Designing a minibinder for holo-[acyl-carrier-protein] synthase

The target is holo-[acyl-carrier-protein] synthase: MIIGIGVDLVDIPRFESSIARTPKLMERLFTASEQALKPRSLAARYAAKEALIKALGGSDGVHWTDIEVASEPSGRPVFALSGETAATVAARGITTVHLSLSHDAGLATAYVIAEAHA

The starting binder is: GFNAEDSREIRRLLRFLRRALKQYYRGEREFSSSDMRQLLRAFKQFVRIAVASGARFSDSDYDDIASIYMFLSRYFGEAAFDDLDADALFDNNQ

The two are predicted to dock like this:
């Protein structure tokens, strides 16, 4: 059963300008391991986190650094959720969170589907 | 006193901004350019008072402040924030 769907689209150059001008903000948005990534990869991760928040219907009990976008050995992006955010997702009955990322034409996009299984 | 009035105004402004953020995440509202300018003005007022007063926030509040910043920045671009020291707001939580 689909609990929620979220989509986000990020202008990569505009995102890069934001992190360059306000570096302390980027420390609020990303885990330590994510902060070492290239700006385009950070833009995609931001889009992913934003899409997840939309799929959950808001940010209550959700924290940016509880959400890590990791890679499987295949290179496929996946969420690694921790802390209060993991608890919030579990309390919603969500058992699986699907993530797909793409970038083209100076844009990064993310689609998130949150599922519950009986 | 001075800090009491600033605290009340900060809480009022943050509540206003949070309401808009919630509507954005839920897809419940289309934001006109007039709406977005009103939110930007409120955010700038919030930042100016918070920085000048040395206000501290919870980690959850800082998450919401970061979200509001990005929401507005995506619409207006970074030049809209040239008259603010927004980074100073995030420095207080080391």
């Amino acid at each position: 059963m689909i609990i929620g769907i979220g989509v986000d689209l990020v202008d990569i150059p505009r995102f890069e300008s934001s992190i360059a001008r306000t570096p302390k903000l980027m420390e609020r948005l990303f885990t330590a391991s994510e902060q070492a990534l290239k700006p385009r990869s950070l833009a995609a991760r931001y889009a992913a986190k934003e899409a997840l928040i939309k799929a959950l219907g808001g940010s209550d009990g959700v924290h940016w650094t509880d959400i890590e976008v990791a890679s499987e050995p295949s290179g496929r992006p996946v969420f690694a959720l921790s802390g209060e955010t993991a608890a919030t997702v579990a309390a919603r009955g969500i058992t699986t969170v699907h993530l797909s990322l793409s970038h083209d034409a100076g844009l990064a996009t993310a689609y998130v589907i949150a599922e519950a299984h009986a | 006193g001075f800090n009491a009035e600033d605290s009340r105004e900060i809480r009022r402004l943050l509540r206003f901004l949070r309401r808009a953020l919630k509507q954005y995440y839920r897809g419940e509202r289309e934001f006109s350019s007039s709406d977005m300018r009103q939110l930007l003005r409120a955010f700038k007022q919030f930042v100016r008072i918070a920085v000048a007063s040395g206000a501290r926030f919870s980690d959850s509040d800082y998450d919401d402040i970061a979200s509001i910043y990005m929401f507005l920045s995506r619409y207006f671009g970074e030049a809209a924030f040239d008259d603010l020291d927004a980074d100073a707001l995030f420095d207080n939580n080391q």

Every structure here, and every gain, loss or tie, is computed rather than measured.

The first variant changes binder Glu5 to Phe and Glu78 to Asp, and in silico it looks like a wash. Position 5 has no steady contact either way. The shorter Asp78 keeps the salt bridge to target Arg21 and hydrogen bonds to target Ser17 instead of Ser18. The starting binder remains the best design so far, and each variant is made from it until one does better.

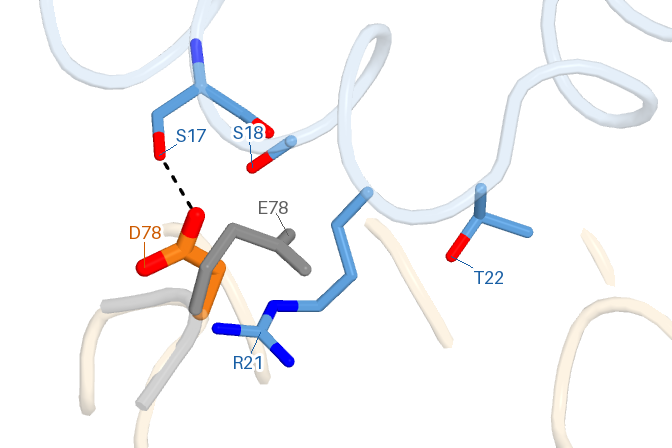
Binder Glu78 to Asp, with the old side chain gray, the new one orange, and target Ser17, Ser18, Arg21 and Thr22 blue. These views use one predicted model apiece and draw its polar contacts as dashes; the discussion ignores those that don't recur across predictions.

The variant with Asp59 to Ile and Phe90 to His is one to drop, with far worse predicted binding. Binder Asp59 normally forms a salt bridge with target Arg28, while Phe90 rests against target Thr22, Lys24, Leu25 and Arg28. The variant cannot be placed reliably on the target, so its new contacts are unknown.

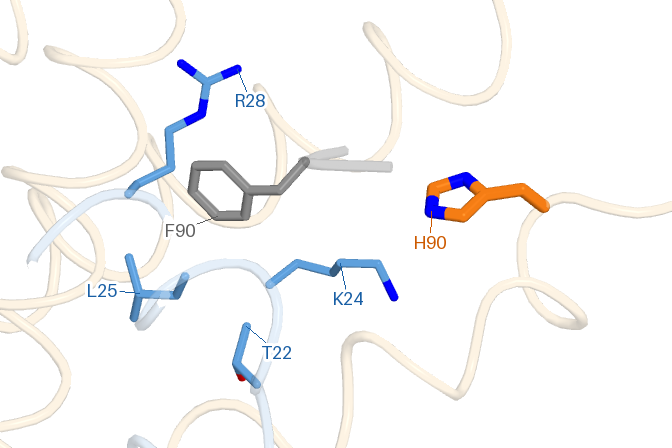
Phe90 to His, laid onto the earlier pose beside target Thr22, Lys24, Leu25 and Arg28.

It seems that Lys22 to Tyr and Ser73 to Asp are inconsequential for predicted binding. Tyr22 hydrogen bonds to target Ser59 and Asp60, where lysine only grazes Asp60, and Asp73 adds a salt bridge to target Arg21. Packing lost elsewhere may offset these gains.

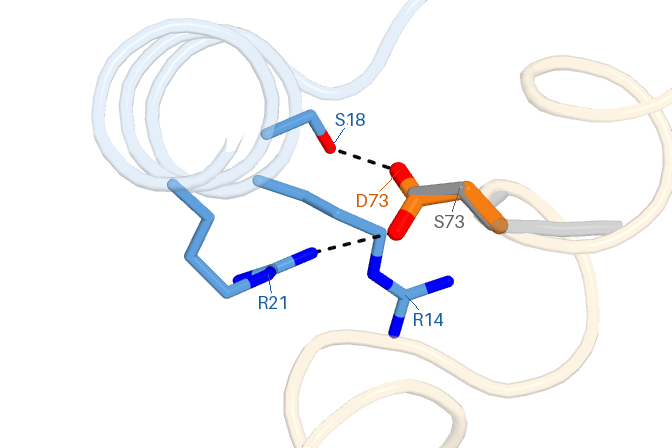
Ser73 to Asp near target Arg14, Ser18 and Arg21.

Given Tyr25 to Glu and Phe90 to Gln, binding is expected to fall sharply. The original Tyr25 lies against target Glu50, Ile53, Gly58 and Ser59. No dependable pose emerges, though removing two aromatic rings from the interface is a plausible cause.

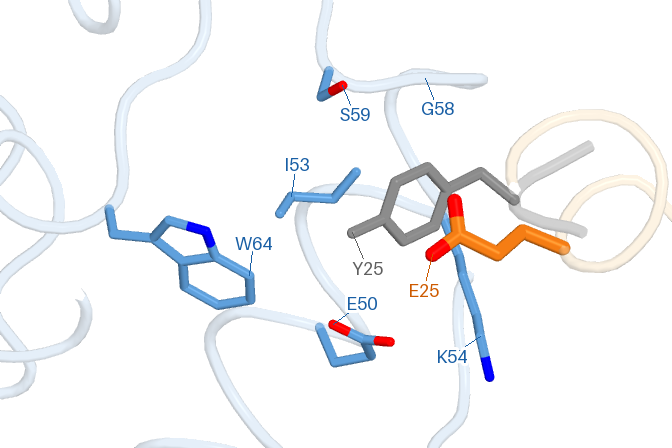
Tyr25 to Glu, laid onto the earlier pose near target Glu50, Ile53 and Ser59.

Next to the best design so far, the variant with Tyr25 to Lys and Met70 to Leu is predicted to bind far worse. Lys25 pairs with target Glu50 but gives up Gly58 and Ser59. Met70, on the binder's third helix, touches target Phe15, Ser18, Leu25, Leu29 and Tyr46, whereas the shorter, branched leucine misses Phe15 and Ser18. Either loss could contribute.

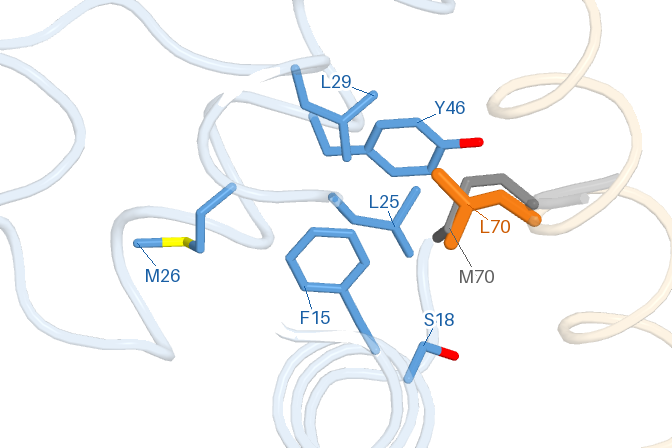
Met70 to Leu among target Phe15, Ser18, Leu25, Leu29 and Tyr46.

Were the binder to take on Tyr24 to His and Asp63 to Tyr, the predicted result would be weaker binding. His24 loses tyrosine's hydrogen bond to target Lys54. Tyr63 stays against target His63 and Trp64 but trades aspartate's hydrogen bonds with them for one to Thr65, perhaps a poor exchange.

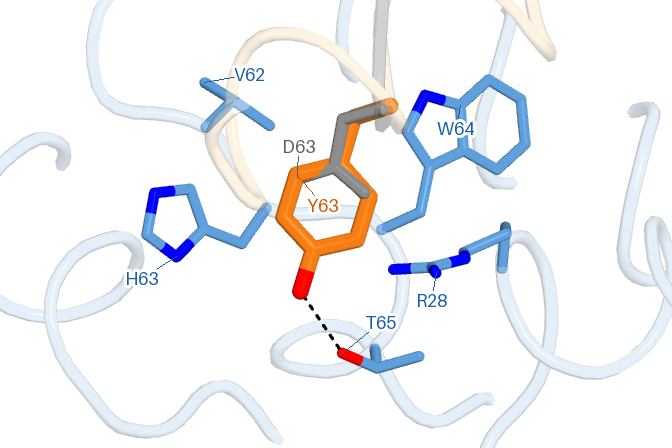
Asp63 to Tyr beside target His63, Trp64 and Thr65.

Checked in silico, Ala4 to Asp with Asp87 to Asn looks neutral. Position 4 makes no lasting contact. Asn87 loses the salt bridge to target Lys24 but keeps the backbone hydrogen bond and adds another to target Arg21, suggesting that the charge is dispensable.

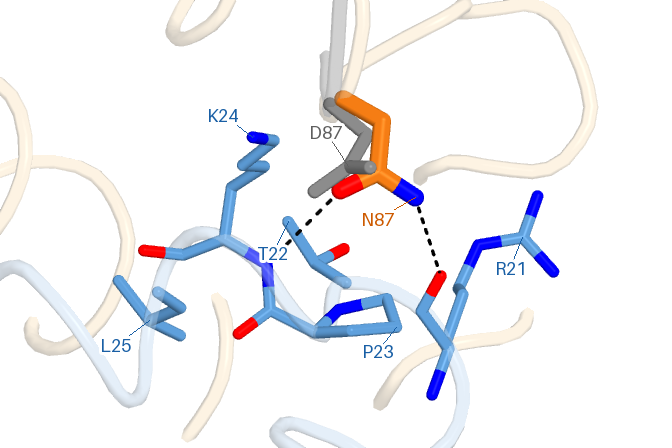
Asp87 to Asn near target Arg21, Thr22 and Lys24.

The variant with Tyr24 to Arg and Ser67 to Leu is a discard, modelled to bind worse. Arg24 gains a salt bridge to target Glu50, but puts a positive charge beside target Lys54, tyrosine's hydrogen bond partner. Leu67 touches target Trp64 but cannot hydrogen bond to it as serine does.

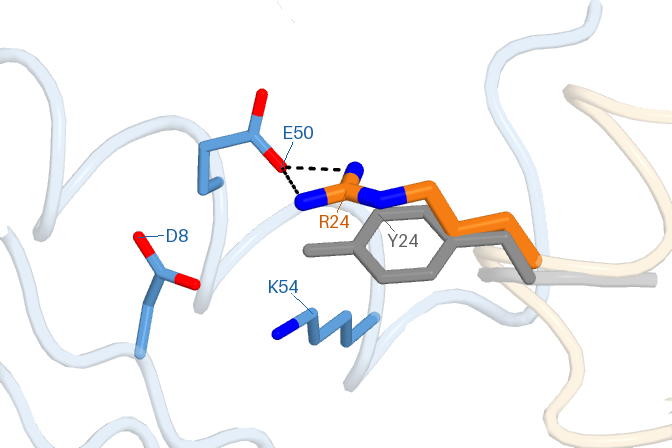
Tyr24 to Arg near target Asp8, Glu50 and Lys54.

Placed in the best design so far, Arg74 to Val and Phe90 to Trp seem to make little difference to computed binding. Trp90 covers the same target residues as phenylalanine. Val74 gives up salt bridges to target Asp8 and Glu50, but binder Tyr24 and Tyr25 pick up hydrogen bonds to those acids, which may compensate.

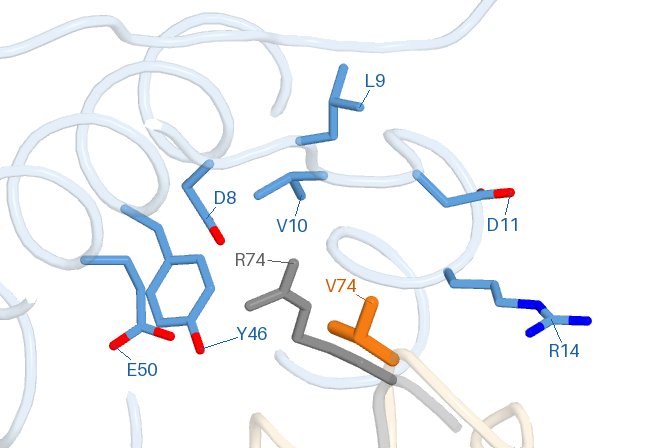
Arg74 to Val near target Asp8, Arg14, Tyr46 and Glu50.

With Ser67 to Met and Phe90 to Asp, expected binding is greatly diminished. Met67 exchanges the hydrogen bond to target Trp64 for packing against it and Ser59. Asp90 holds none of the ring's contacts, so a small acid appears ill suited to a patch that accommodates large aromatics.

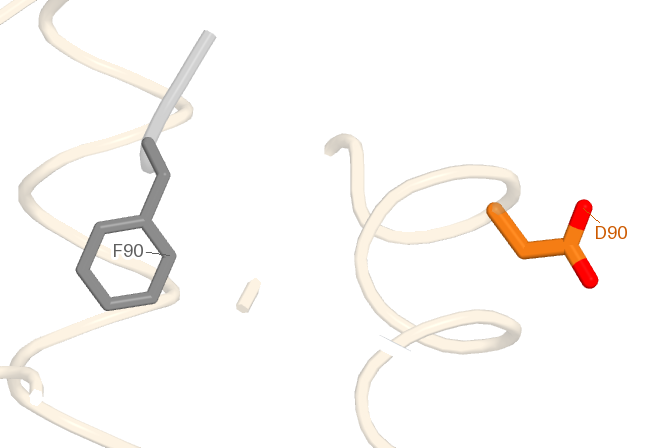
Phe90 to Asp, with the old binder laid onto the new pose and no target residue close enough to draw.

Compared with the best design so far, the variant with Ser60 to Asn and Glu78 to Tyr is predicted to bind about equally well. Asn60 reaches target His63 with a hydrogen bond. Tyr78 still leans on target Ser17 and Arg21 without glutamate's salt bridge, suggesting a tolerant loop position.

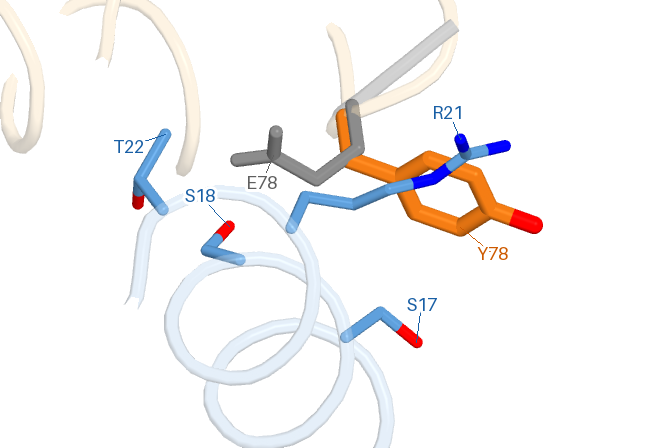
Glu78 to Tyr beside target Ser17, Ser18 and Arg21.

If the binder adopted Asp63 to Ala and Asp91 to Met, it would lose predicted affinity. Ala63 only brushes target Trp64, and the hydrogen bonds to it and target His63 disappear. Met91 stays against target Lys24 but cannot form the salt bridge. Both substitutions remove polar contacts, so either could be responsible.

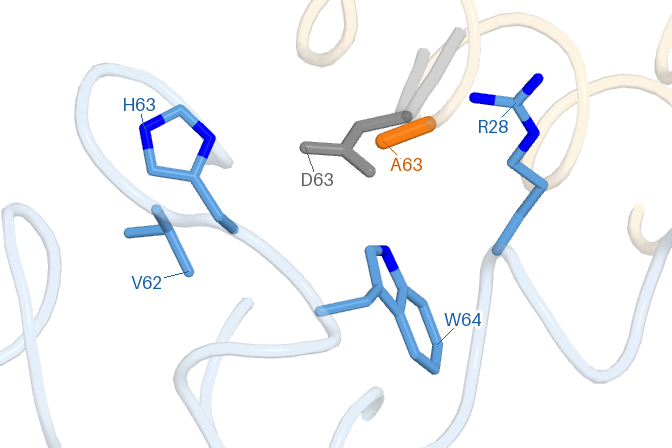
Asp63 to Ala near target His63 and Trp64.

In silico, Ser67 to Met with Met70 to Leu looks like a downgrade. Met67 spreads over target Ile53, Ser59 and Trp64 at the cost of serine's hydrogen bond, while Leu70 again falls short of target Phe15 and Ser18. The added hydrophobic contact apparently does not repay these losses.

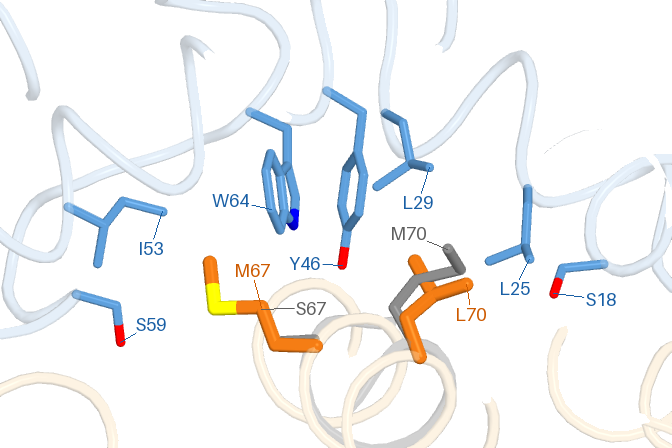
Met70 to Leu and Ser67 to Met among target Leu25, Leu29, Tyr46, Ile53 and Trp64.

The variant with Asp63 to Ser and Met70 to Thr is one to set aside, predicted to bind far worse. Ser63 scarcely reaches target His63 and Trp64. Thr70 hydrogen bonds to target Tyr46 but loses Phe15, Ser18 and Leu29, and is probably too small and polar for this largely hydrophobic patch.

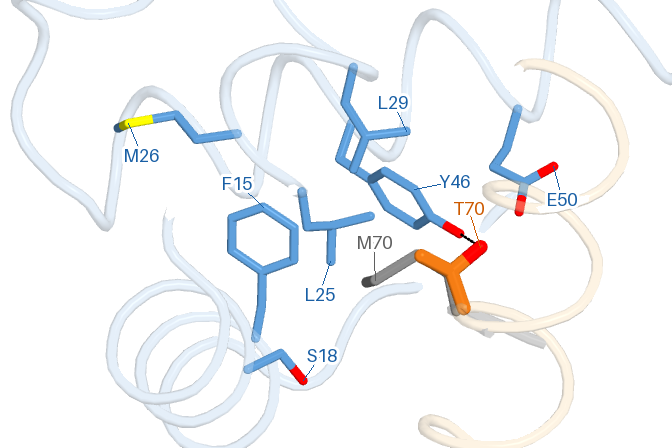
Met70 to Thr among target Phe15, Leu25, Leu29 and Tyr46.

It seems that Tyr25 to Arg and Arg74 to Lys together favor predicted binding. Arg25 forms a salt bridge with target Glu50 and lies along Ile53 and Lys54. Lys74 lets go of target Glu50 but keeps the salt bridge to Asp8 and the hydrogen bonds to Leu9 and Arg14, despite nearing the like charge of Lys54. Giving each target acid its own partner may help, though neither substitution is tested alone. Both carry forward into the new best design so far.

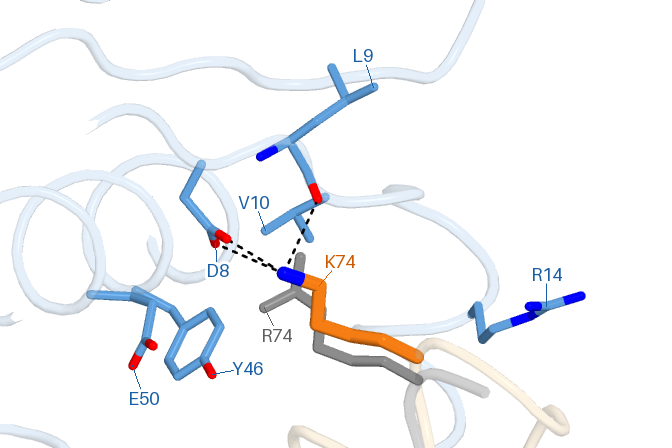
Arg74 to Lys near target Asp8, Leu9, Arg14 and Glu50.

Given Arg25 to Tyr and Glu78 to Pro, binding is expected to be essentially unaltered. The restored tyrosine trades the salt bridge to target Glu50 for contact with Gly58 and Ser59, and Pro78 sits against target Arg14, Ser17, Ser18 and Arg21. The tie cautions against crediting Arg25 alone for the preceding gain. Arg25 and Glu78 stay.

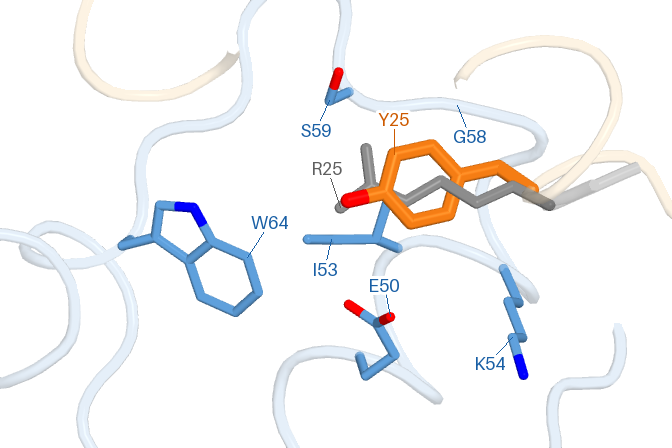
Arg25 to Tyr near target Glu50, Ile53, Gly58 and Ser59.

Against the best design so far, the variant with Arg25 to Glu and Arg26 to Glu has far worse modelled binding. Glu25 hydrogen bonds to target Ser59 but cannot pair with Glu50, and Glu26 loses the hydrogen bond to the backbone of target Gly57. Two new acids probably sit poorly on a target surface carrying Glu50 and Asp60.

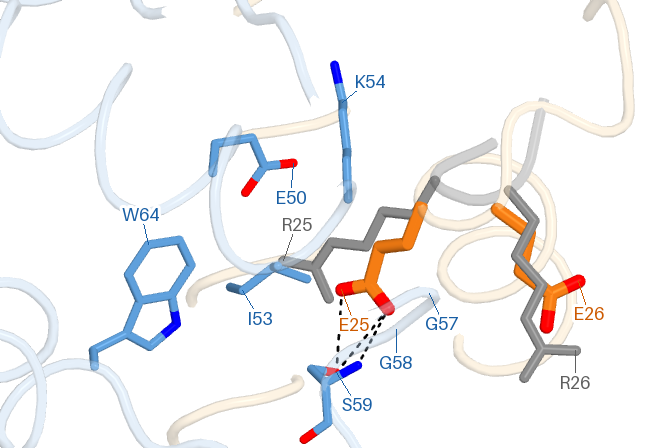
Arg25 to Glu and Arg26 to Glu near target Glu50, Gly57 and Ser59.

Were the binder to carry Asp63 to Tyr and Lys74 to Val, predicted binding would weaken. Tyr63 loses the hydrogen bonds to target His63 and Trp64, plus the salt bridge that aspartate makes to target Arg28 in this design. Val74 loses target Asp8 and Leu9. Since an earlier variant tolerates Val74, position 63 is the likelier cause.

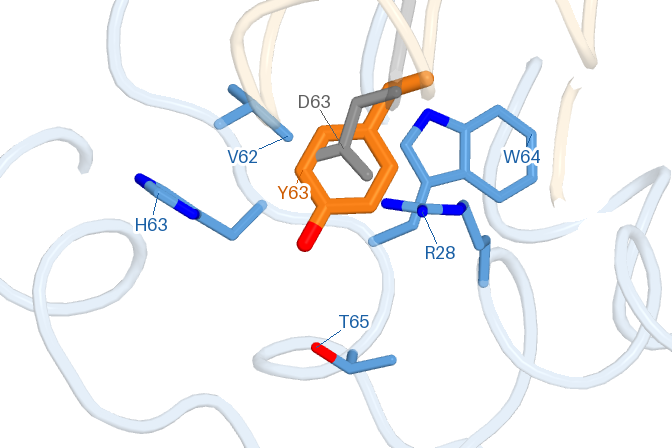
Asp63 to Tyr near target Arg28, His63 and Trp64.

Checked in silico, Asp59 to Arg with Tyr62 to Met looks like an upgrade. Position 59 leaves target Arg28, and the long arginine instead touches target His63, hydrogen bonds to Thr65 and forms a salt bridge with Asp66. Met62 rests on target Arg28 as tyrosine does. The new contacts plausibly explain the gain, although the substitutions are not separated, and both are kept.

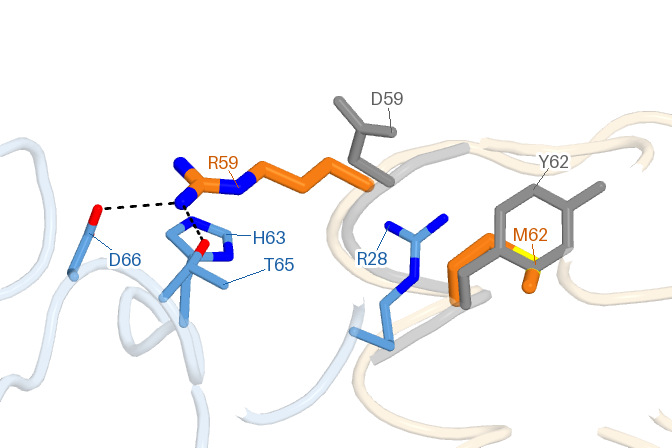
Asp59 to Arg and Tyr62 to Met beside target Arg28, His63, Thr65 and Asp66.

The best design overall combines Tyr25 to Arg, Asp59 to Arg, Tyr62 to Met and Arg74 to Lys, and is predicted to bind better than the start: GFNAEDSREIRRLLRFLRRALKQYRRGEREFSSSDMRQLLRAFKQFVRIAVASGARFSRSDMDDIASIYMFLSKYFGEAAFDDLDADALFDNNQ

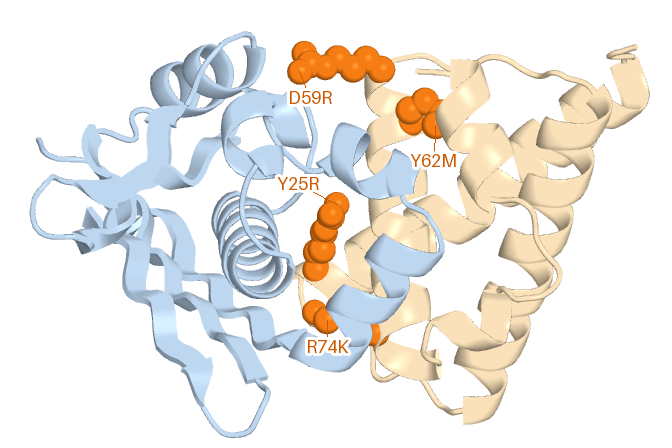
The final complex, with the target pale blue, the binder pale orange and the side chains that differ from the start as orange spheres.

Because substitutions come in pairs, the preferences of single positions are inferences. The predictions favor a long, flexible methionine at binder position 70, against target Phe15, Leu25, Leu29 and Tyr46, and a large aromatic, Phe or Trp, at 90, against target Thr22, Lys24, Leu25 and Arg28. They also favor keeping the hydrogen bonds of binder Asp63 and Ser67 around target His63 and Trp64, and of binder Tyr24 to target Lys54.

Around that core, the best predicted design meets the target's acids with positive side chains: Arg25 for Glu50, Lys74 for Asp8, and Arg59, accompanied by Met62, for Asp66. Charge alone is no guarantee, since the Lys25 variant forms its salt bridge and still fares badly. Binder position 78 tolerates varied side chains, and 87 can do without its charge. The predictions argue against acids at 25 and 26, shorter side chains at 70, smaller polar ones at 90, bulky hydrophobic ones at 67, and replacing Tyr24 or Asp63.